User: A phenylalanine on a loop, close to a leucine and a methionine, marks a site on endoribonuclease YbeY from Bacillota that also includes several acidic strand residues.

The target is: MLEVEMTNLQEKLSVDEALQALVTEACAVTYELAGPRDDGTLPAAEVSITFMDDAGIQELNREHRGIDEPTDVLSFAMGEGELFPHSEELALPLGDIIISLERAWVQSQEYGHSFTREVAFLTVHGMCHLLGYDHLTETERQEMRQMEEKVLARLGQKRE

The starting minibinder, with two helices, is: QFSLVFDEELFLKRLKERYDRFEELLEIAKNNDPEKKEKILRIAKRYFAIALLKYEALKKKQSR

Here is the predicted structure of the unmutated complex.
């Protein structure tokens, strides 16, 4: 069970109900497929999704990553189970995913995807990072890409 | 399909719960793992900075 908190801090692109539903579903499917198992069960968790423009995400990138440039997505993990041990009273906080909708729009045009599909991809990418995937090595890149493709395929099947 | 609405009381409750958990983690890490203590502090500082940014933006929208 995954709770998705969604915050919109930009006004350049519309965040309609279809986009909100797809982002929520992308988070839920990624957590179902890649989330941790305690005694074979998926613990209750929460994630925060924030939509920004390029200026907003650039400021976070500068302050927290030391890179003074816009980016498409930032993920800030809460340290997984090592920092937040499983609590029966509290949902496991996965962290924050910050998405620049301006970057998503530009990338959707470049790749020939719909805007909504590009935002879903960035959401899945961010979720994988929060769940412990990375792409520092080639093996890690392949594993993360496989999970991303599995999630996106599942989302496409549900939409058909 | 769900519409997400700003719930200030829930937001603040979650913030308090996170603060209490970070305090607990720092107590466990104390003097026996200074690198872990620094990691916890860095993550906490970042978490609360982002949370405050969200809170202030949402309160501004609500008050207008």
């Amino acid at each position: 069970m995954l709770e998705v908190e969604m915050t919109n801090l930009q006004e350049k692109l519309s965040v309609d109900e279809a986009l909100q539903a797809l982002v929520t579903e992308a988070c839920a499917v990624t957590y179902e497929l890649a989330g941790p198992r305690d005694d074979g069960t998926l613990p209750a968790a929460e994630v925060s999704i924030t939509f920004m423009d390029d200026a907003g995400i650039q400021e976070l990138n500068r302050e927290h990553r030391g890179i003074d440039e816009p980016t498409d997505v930032l993920s800030f993990a809460m340290g997984e189970g090592e920092l937040f041990p499983h609590s029966e009273e509290l949902a496991l906080p996965l962290g924050d995913i910050i998405i620049s909708l301006e970057r998503a729009w530009v990338q959707s045009q470049e790749y020939g995807h719909s805007f909504t599909r590009e935002v879903a991809f960035l959401t899945v990418h961010g979720m994988c990072h929060l769940l412990g995937y990375d792409h520092l090595t080639e093996t890690e890149r392949q594993e993360m890409r496989q999970m991303e493709e599995k999630v996106l395929a599942r989302l496409g099947q549900k939409r058909e | 399909q769900f519409s997400l609405v700003f719930d200030e009381e829930l937001f603040l409750k979650r913030l308090k719960e996170r603060y209490d958990r970070f305090e607990e983690l720092l107590e466990i890490a104390k003097n026996n793992d200074p690198e872990k203590k620094e990691k916890i502090l860095r993550i906490a500082k970042r978490y609360f900075a982002i949370a405050l940014l969200k809170y202030e933006a949402l309160k501004k929208k609500q008050s207008r």

How should I read the comparisons?

Advisor: All structures and binding outcomes here are computational estimates, and none has been measured. Each variant makes substitutions in the current lead, the best binder so far, and is compared with it.

User: What does Phe11Arg+Arg14Tyr do in the first helix?

Advisor: It ranks far lower. In the starting binder, Phe11 grazes target Glu5 and Arg14 forms a salt bridge with target Glu3. The variant cannot be placed reliably. Losing that charge pair may matter, but neither substitution is isolated.

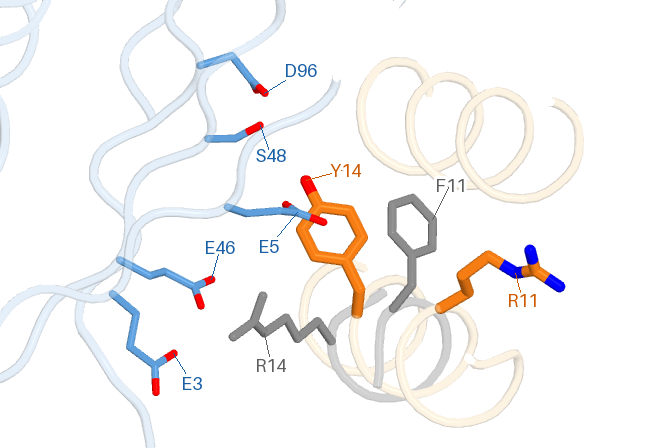
Phe11Arg+Arg14Tyr is overlaid on the earlier pose, with old side chains gray, new ones orange and target residues, including Glu3 and Glu5, blue. Each close-up shows one of several predicted models, with close polar atoms joined by dashes; only those that persist from model to model count as bonds in the text.

User: And Leu25Tyr, further along that helix?

Advisor: It is predicted to be tolerated, without displacing the current lead. Leucine rests against target Phe84; the larger tyrosine keeps that contact and reaches target Pro85, to no evident benefit.

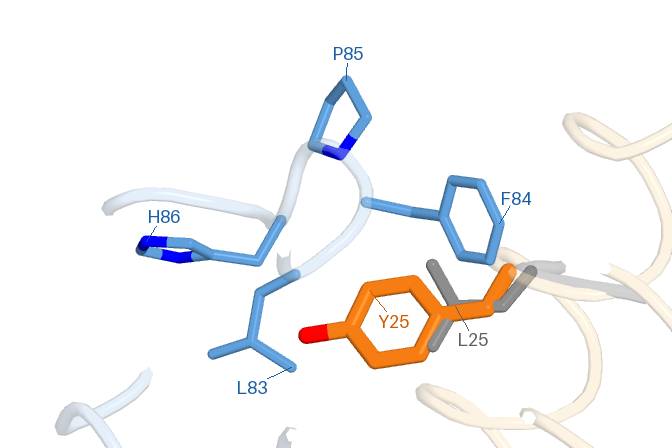
Leu25Tyr is shown beside target Phe84 and Pro85.

User: What about Arg18Trp?

Advisor: The modelled interface deteriorates. This first-helix arginine pairs with target Glu46 and lies against Pro93. Tryptophan keeps the proline contact and adds target Met78 and Phe84, but these apparently cannot make up for the salt bridge.

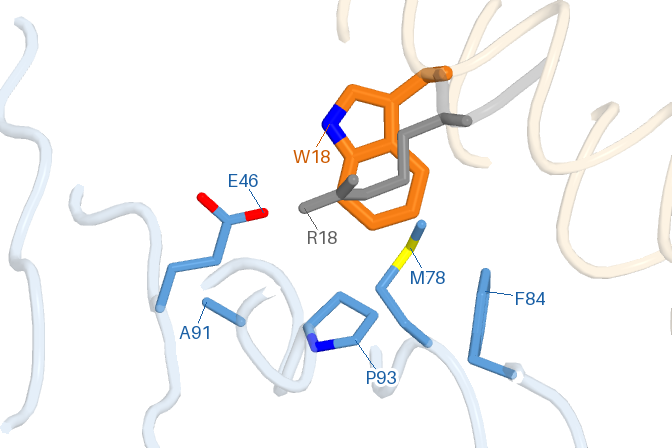
Arg18Trp appears among target Glu46, Met78, Phe84 and Pro93.

User: How does Leu53Ser fare in the second helix?

Advisor: It ranks lower. Leucine only brushes target Leu9 and Met52, whereas serine meets target Leu60 and hydrogen-bonds to Glu63 and His64. However, the binder shifts and loses contacts, including its Arg14 bridge to target Glu3, which may outweigh the gains.

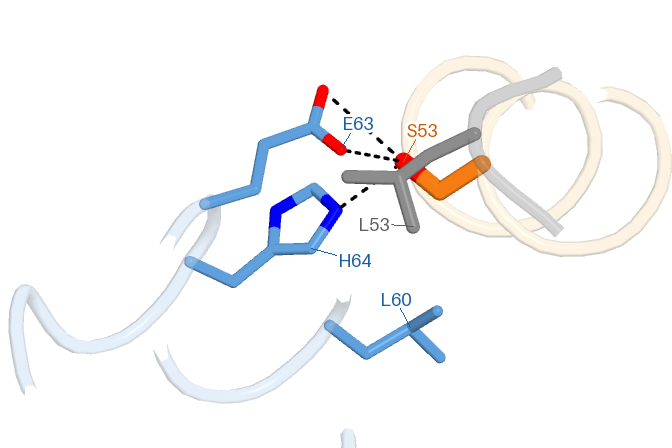
Leu53Ser is shown in the new pose with target Leu60, Glu63 and His64.

User: And Lys54Tyr, next door?

Advisor: That is predicted to be severely damaging. Lysine touches target Thr7, hydrogen-bonds to Ser48 and pairs with Asp96. No dependable pose emerges with tyrosine, suggesting that a bulky neutral ring suits this polar patch poorly.

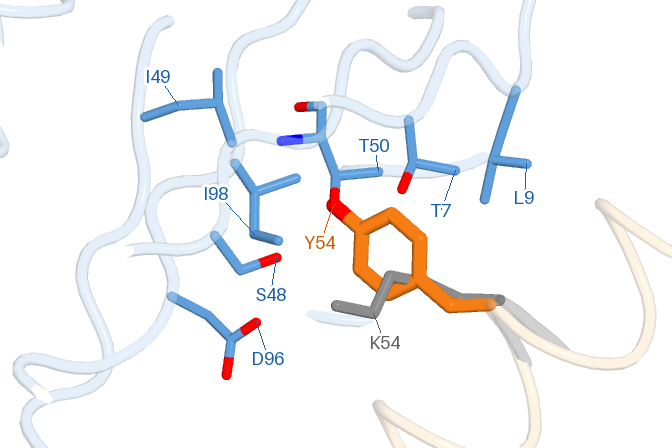
Lys54Tyr is overlaid on the earlier pose near target Thr7, Ser48 and Asp96.

User: What happens with Arg46Met in the same helix?

Advisor: The ranking hardly moves, so arginine stays. Methionine preserves packing against target His64 and Phe76 but loses the hydrogen bond to Ala77's backbone. New contacts from binder Ile50 and Leu53 may compensate.

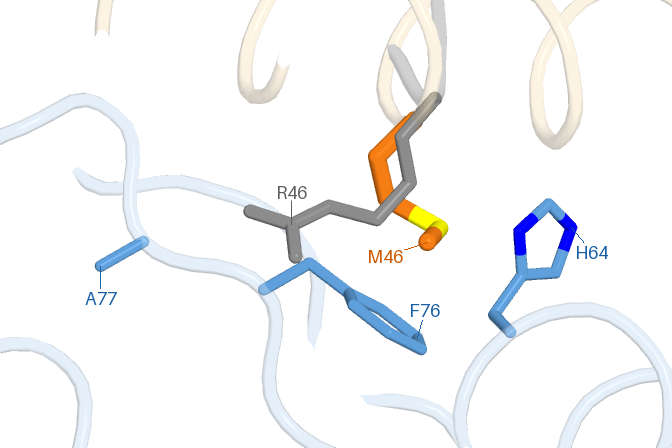
Arg46Met sits beside target His64, Phe76 and Ala77.

User: What about changing both helices with Arg21Phe+Ile43Lys?

Advisor: The pair ranks lower. Binder Arg21 contacts target Phe84, Leu90 and the Pro85 backbone; phenylalanine instead lies against Met78, Pro85 and Pro93. Binder position 43 trades packing against target Met78 and Leu83 for polar bonds to Gly79 and Glu80. Other contacts with target Leu83 and Phe84 disappear, a possible cause.

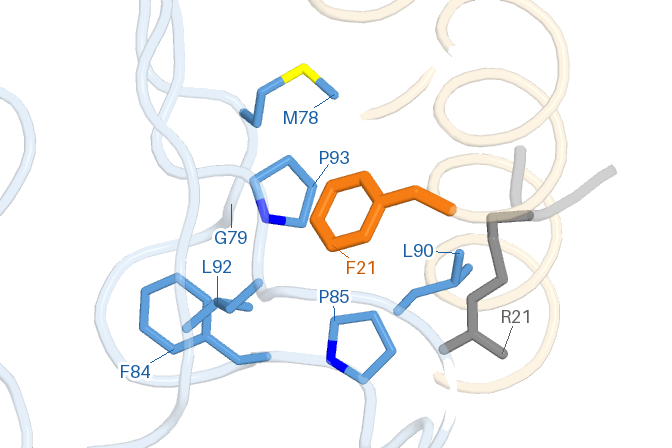
Arg21Phe is shown with target Met78, Phe84, Pro85 and Pro93.

User: And Arg21Phe alone?

Advisor: It ranks far lower, with no trustworthy placement. The ring cannot replace arginine's hydrogen bond to the target Pro85 backbone, which may contribute. Why the pair suffers less is unclear.

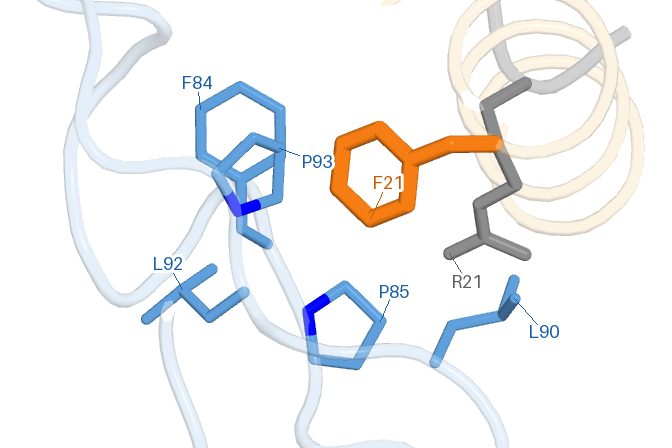
Arg21Phe appears near target Phe84, Pro85 and Leu90.

User: Does Gln1Val, at the binder's tip, change anything?

Advisor: It ranks about level and is not kept. Glutamine skims target Glu17, while valine finds no lasting partner, so little seems to be at stake.

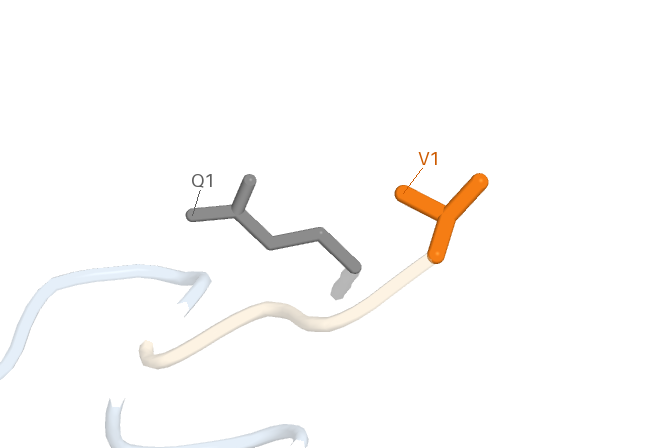
Gln1Val is shown with no target residue close enough to draw.

User: How about Gln1Gly+Glu17Arg?

Advisor: The modelled interface improves greatly, making this the current lead. Glycine merely grazes target Ser14. In the first helix, binder Glu17 has no stable partner, but arginine bridges to target Glu3 and Glu46, while binder Arg18 switches from target Glu46 to Asp96. Reversing the charge beside this acidic patch is the likelier explanation, although the substitutions are not separated.

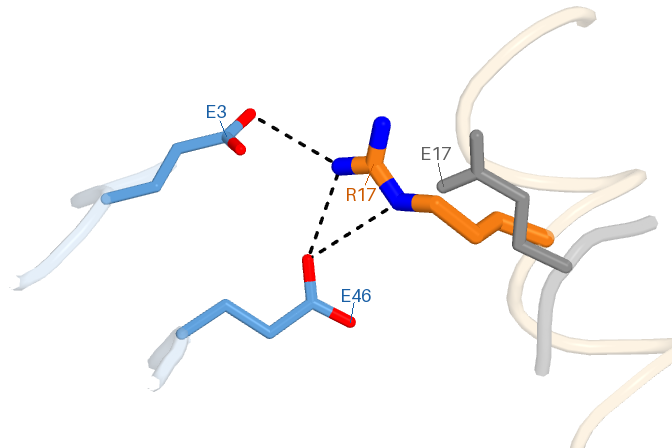
Glu17Arg is shown in the new pose with target Glu3 and Glu46.

User: What does Glu24His do on that background?

Advisor: It is predicted to be advantageous and joins the current lead. This first-helix glutamate only brushes target His86, Ser87 and Leu90. Histidine hydrogen-bonds to the target Leu83 backbone and rests against Phe84, which binder Arg21 also regains. A polar ring plausibly suits a spot offering both a backbone partner and an aromatic surface.

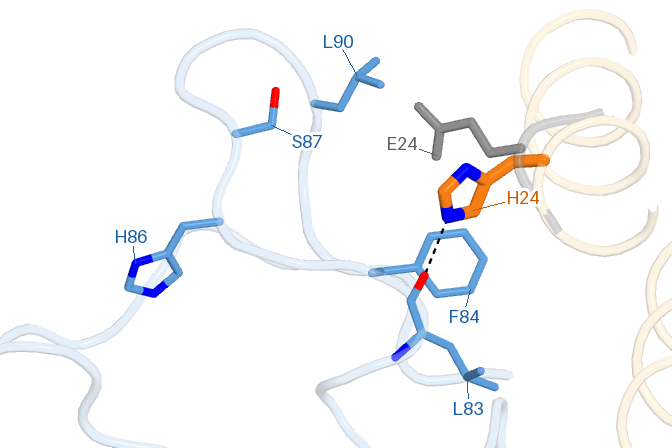
Glu24His appears beside target Leu83, Phe84 and His86.

User: And Asp7Gln+Lys39Arg?

Advisor: This variant ranks lower. Neither position, in the binder's opening loop and second helix respectively, holds the target steadily before or after, so the contacts leave the decline unexplained.

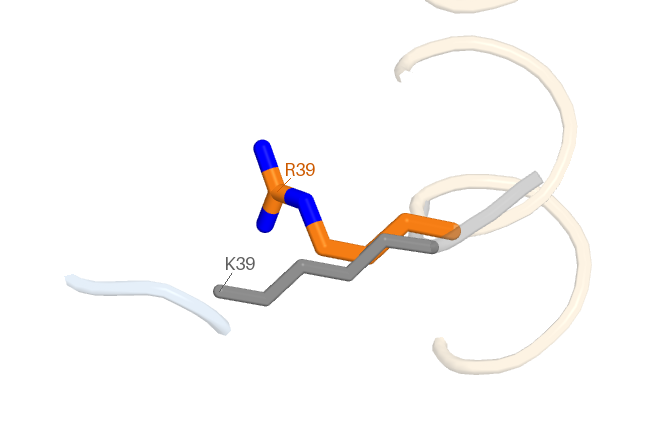
Lys39Arg is shown with no target residue in drawing range.

User: How does Arg21Phe fare in the current lead?

Advisor: The modelled interface deteriorates sharply. Arginine here pairs with target Glu46 and hydrogen-bonds to the Ala91 backbone. Phenylalanine retains packing against target Phe84 and Pro93 but makes neither polar bond, and binder His24 loses its contacts. Packing alone seems insufficient at this position.

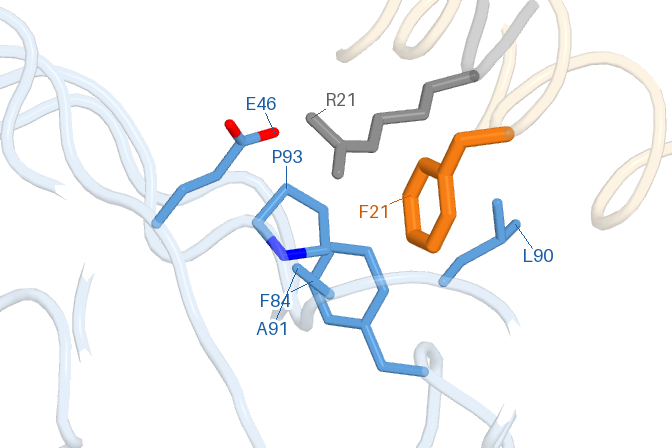
Arg21Phe is shown among target Glu46, Phe84, Ala91 and Pro93.

User: What about Asn32Tyr+Ile43Lys?

Advisor: It ranks lower. In the binder's connecting loop, asparagine has no steady partner and tyrosine just reaches target Glu82. Lysine only skims target Met78, where isoleucine packs, and binder His24 loses its hydrogen bond. A charge may fit this hydrophobic spot poorly, though Ile43Lys is not isolated.

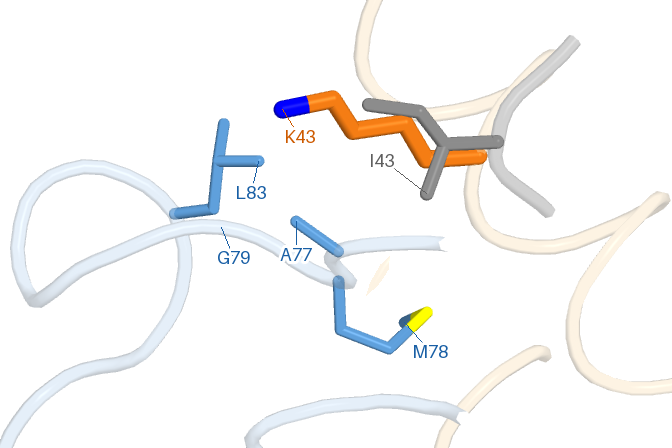
Ile43Lys appears near target Ala77, Met78 and Leu83.

User: And Leu4Ala in the opening loop?

Advisor: It is predicted to be very damaging. Leucine nestles among target Met6, Thr7, Asn8, Val15 and Gln20, whereas alanine holds none of them. Binder His24 also loses its contacts. The larger side chain probably anchors this loop.

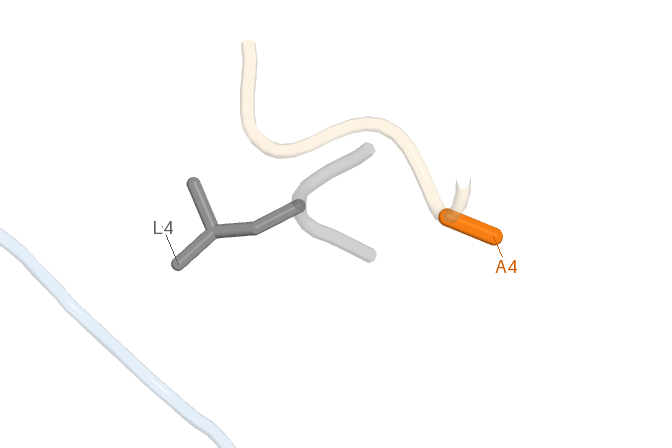
Leu4Ala is shown in the new pose, with no target residue near enough to draw.

User: What does Asp7Gln do by itself?

Advisor: It ranks lower. Neither side chain engages the target steadily, but binder Leu4 loses target Met6 and Gln20, and binder Lys54 loses target Thr50. Aspartate may help indirectly by shaping the loop.

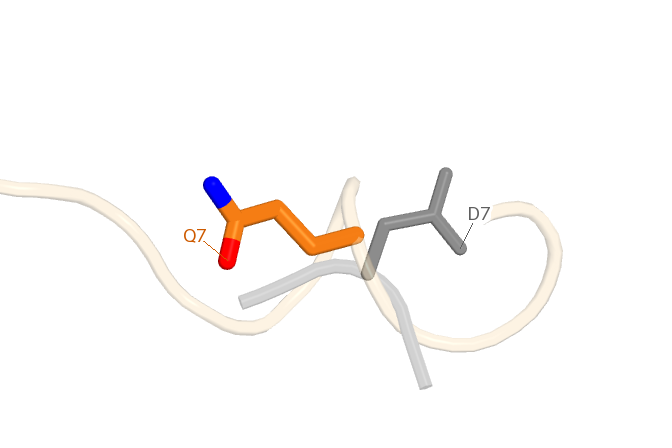
Asp7Gln appears without any nearby target residue.

User: How about Ile40Leu+Lys54Ile in the second helix?

Advisor: The ranking falls steeply. In the current lead, Ile40 touches target Leu83, while Lys54 pairs with target Glu5 and hydrogen-bonds to Ser48. The variant has no reliable pose. Losing the amine would fit the Lys54Tyr result, but either substitution could contribute.

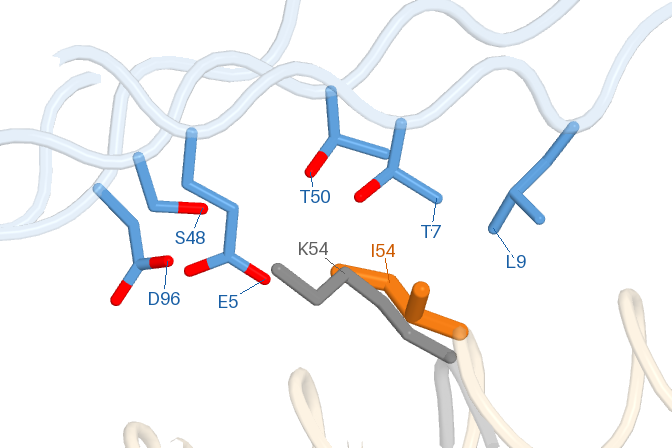
Lys54Ile is overlaid on the earlier pose near target Glu5, Thr7 and Ser48.

User: And Asp7Gln+Ile40Leu?

Advisor: It ranks far lower. Binder position 7 still lacks a partner, and leucine touches target Leu83 as isoleucine does, but binder Leu58 loses target Thr7 and Leu9. The drop exceeds that of Asp7Gln alone, suggesting that Ile40Leu adds a cost its own contact does not explain.

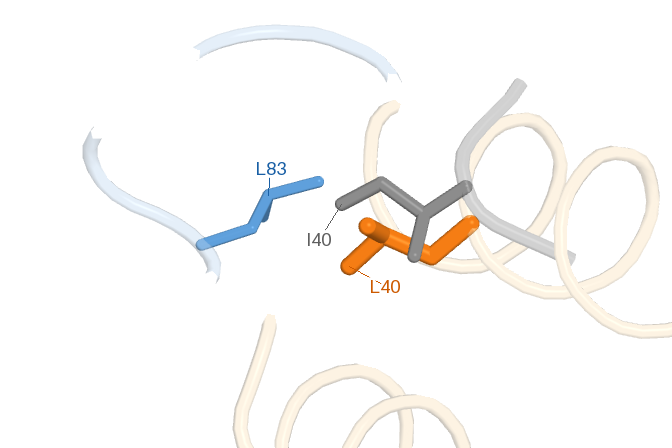
Ile40Leu is shown beside target Leu83.

User: What happens with Ala57Ser+Lys61Leu, late in the second helix?

Advisor: The modelled interface deteriorates. Serine keeps alanine's contact with target Leu9. Leucine keeps target Glu11 and adds Leu9, but forfeits lysine's hydrogen bond to the Asn8 backbone. Salt bridges also rearrange, with binder Arg17 losing target Glu3. Either substitution may be responsible.

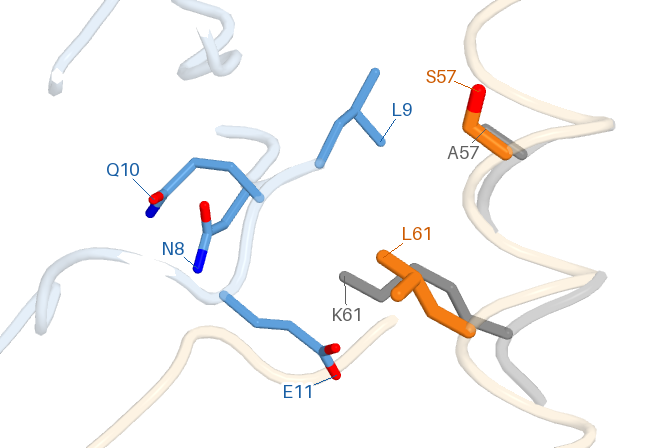
Ala57Ser+Lys61Leu appears alongside target Asn8, Leu9 and Glu11.

User: Which design ranks highest overall?

Advisor: The one carrying Gln1Gly+Glu17Arg+Glu24His ranks far above the start, with a confidently predicted interface.

Its sequence is: GFSLVFDEELFLKRLKRRYDRFEHLLEIAKNNDPEKKEKILRIAKRYFAIALLKYEALKKKQSR

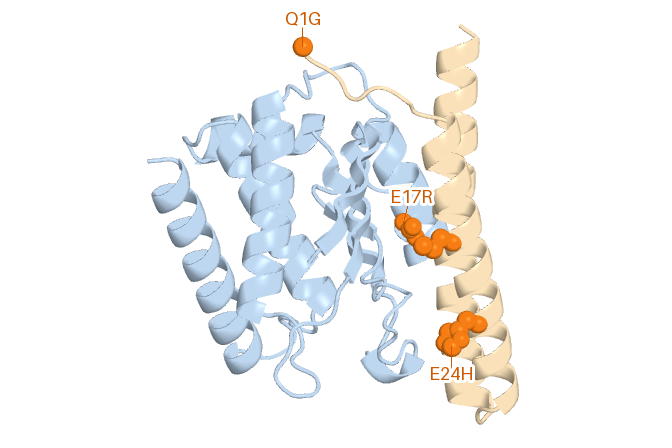
The whole complex shows the target in pale blue and the binder in pale orange, with changed side chains as orange spheres.

User: What does this target want from a binder?

Advisor: The predictions favor arginines at binder positions 14, 17, 18 and 21, facing the target's acidic Glu3, Glu46 and Asp96, and binder Lys54 beside target Glu5 and Ser48. Around target Met78, Leu83 and Phe84, they favor binder His24 together with hydrophobic side chains at 25, 40 and 43. Binder Leu4 appears to provide a separate anchor, while tyrosine at 25 and methionine at 46 are tolerated in the starting design.

They argue against replacing binder Arg18, Arg21 or Lys54 with aromatic rings, shrinking Leu4 or putting serine at 53. Even the mild-looking Asp7Gln is best avoided, especially together with Ile40Leu.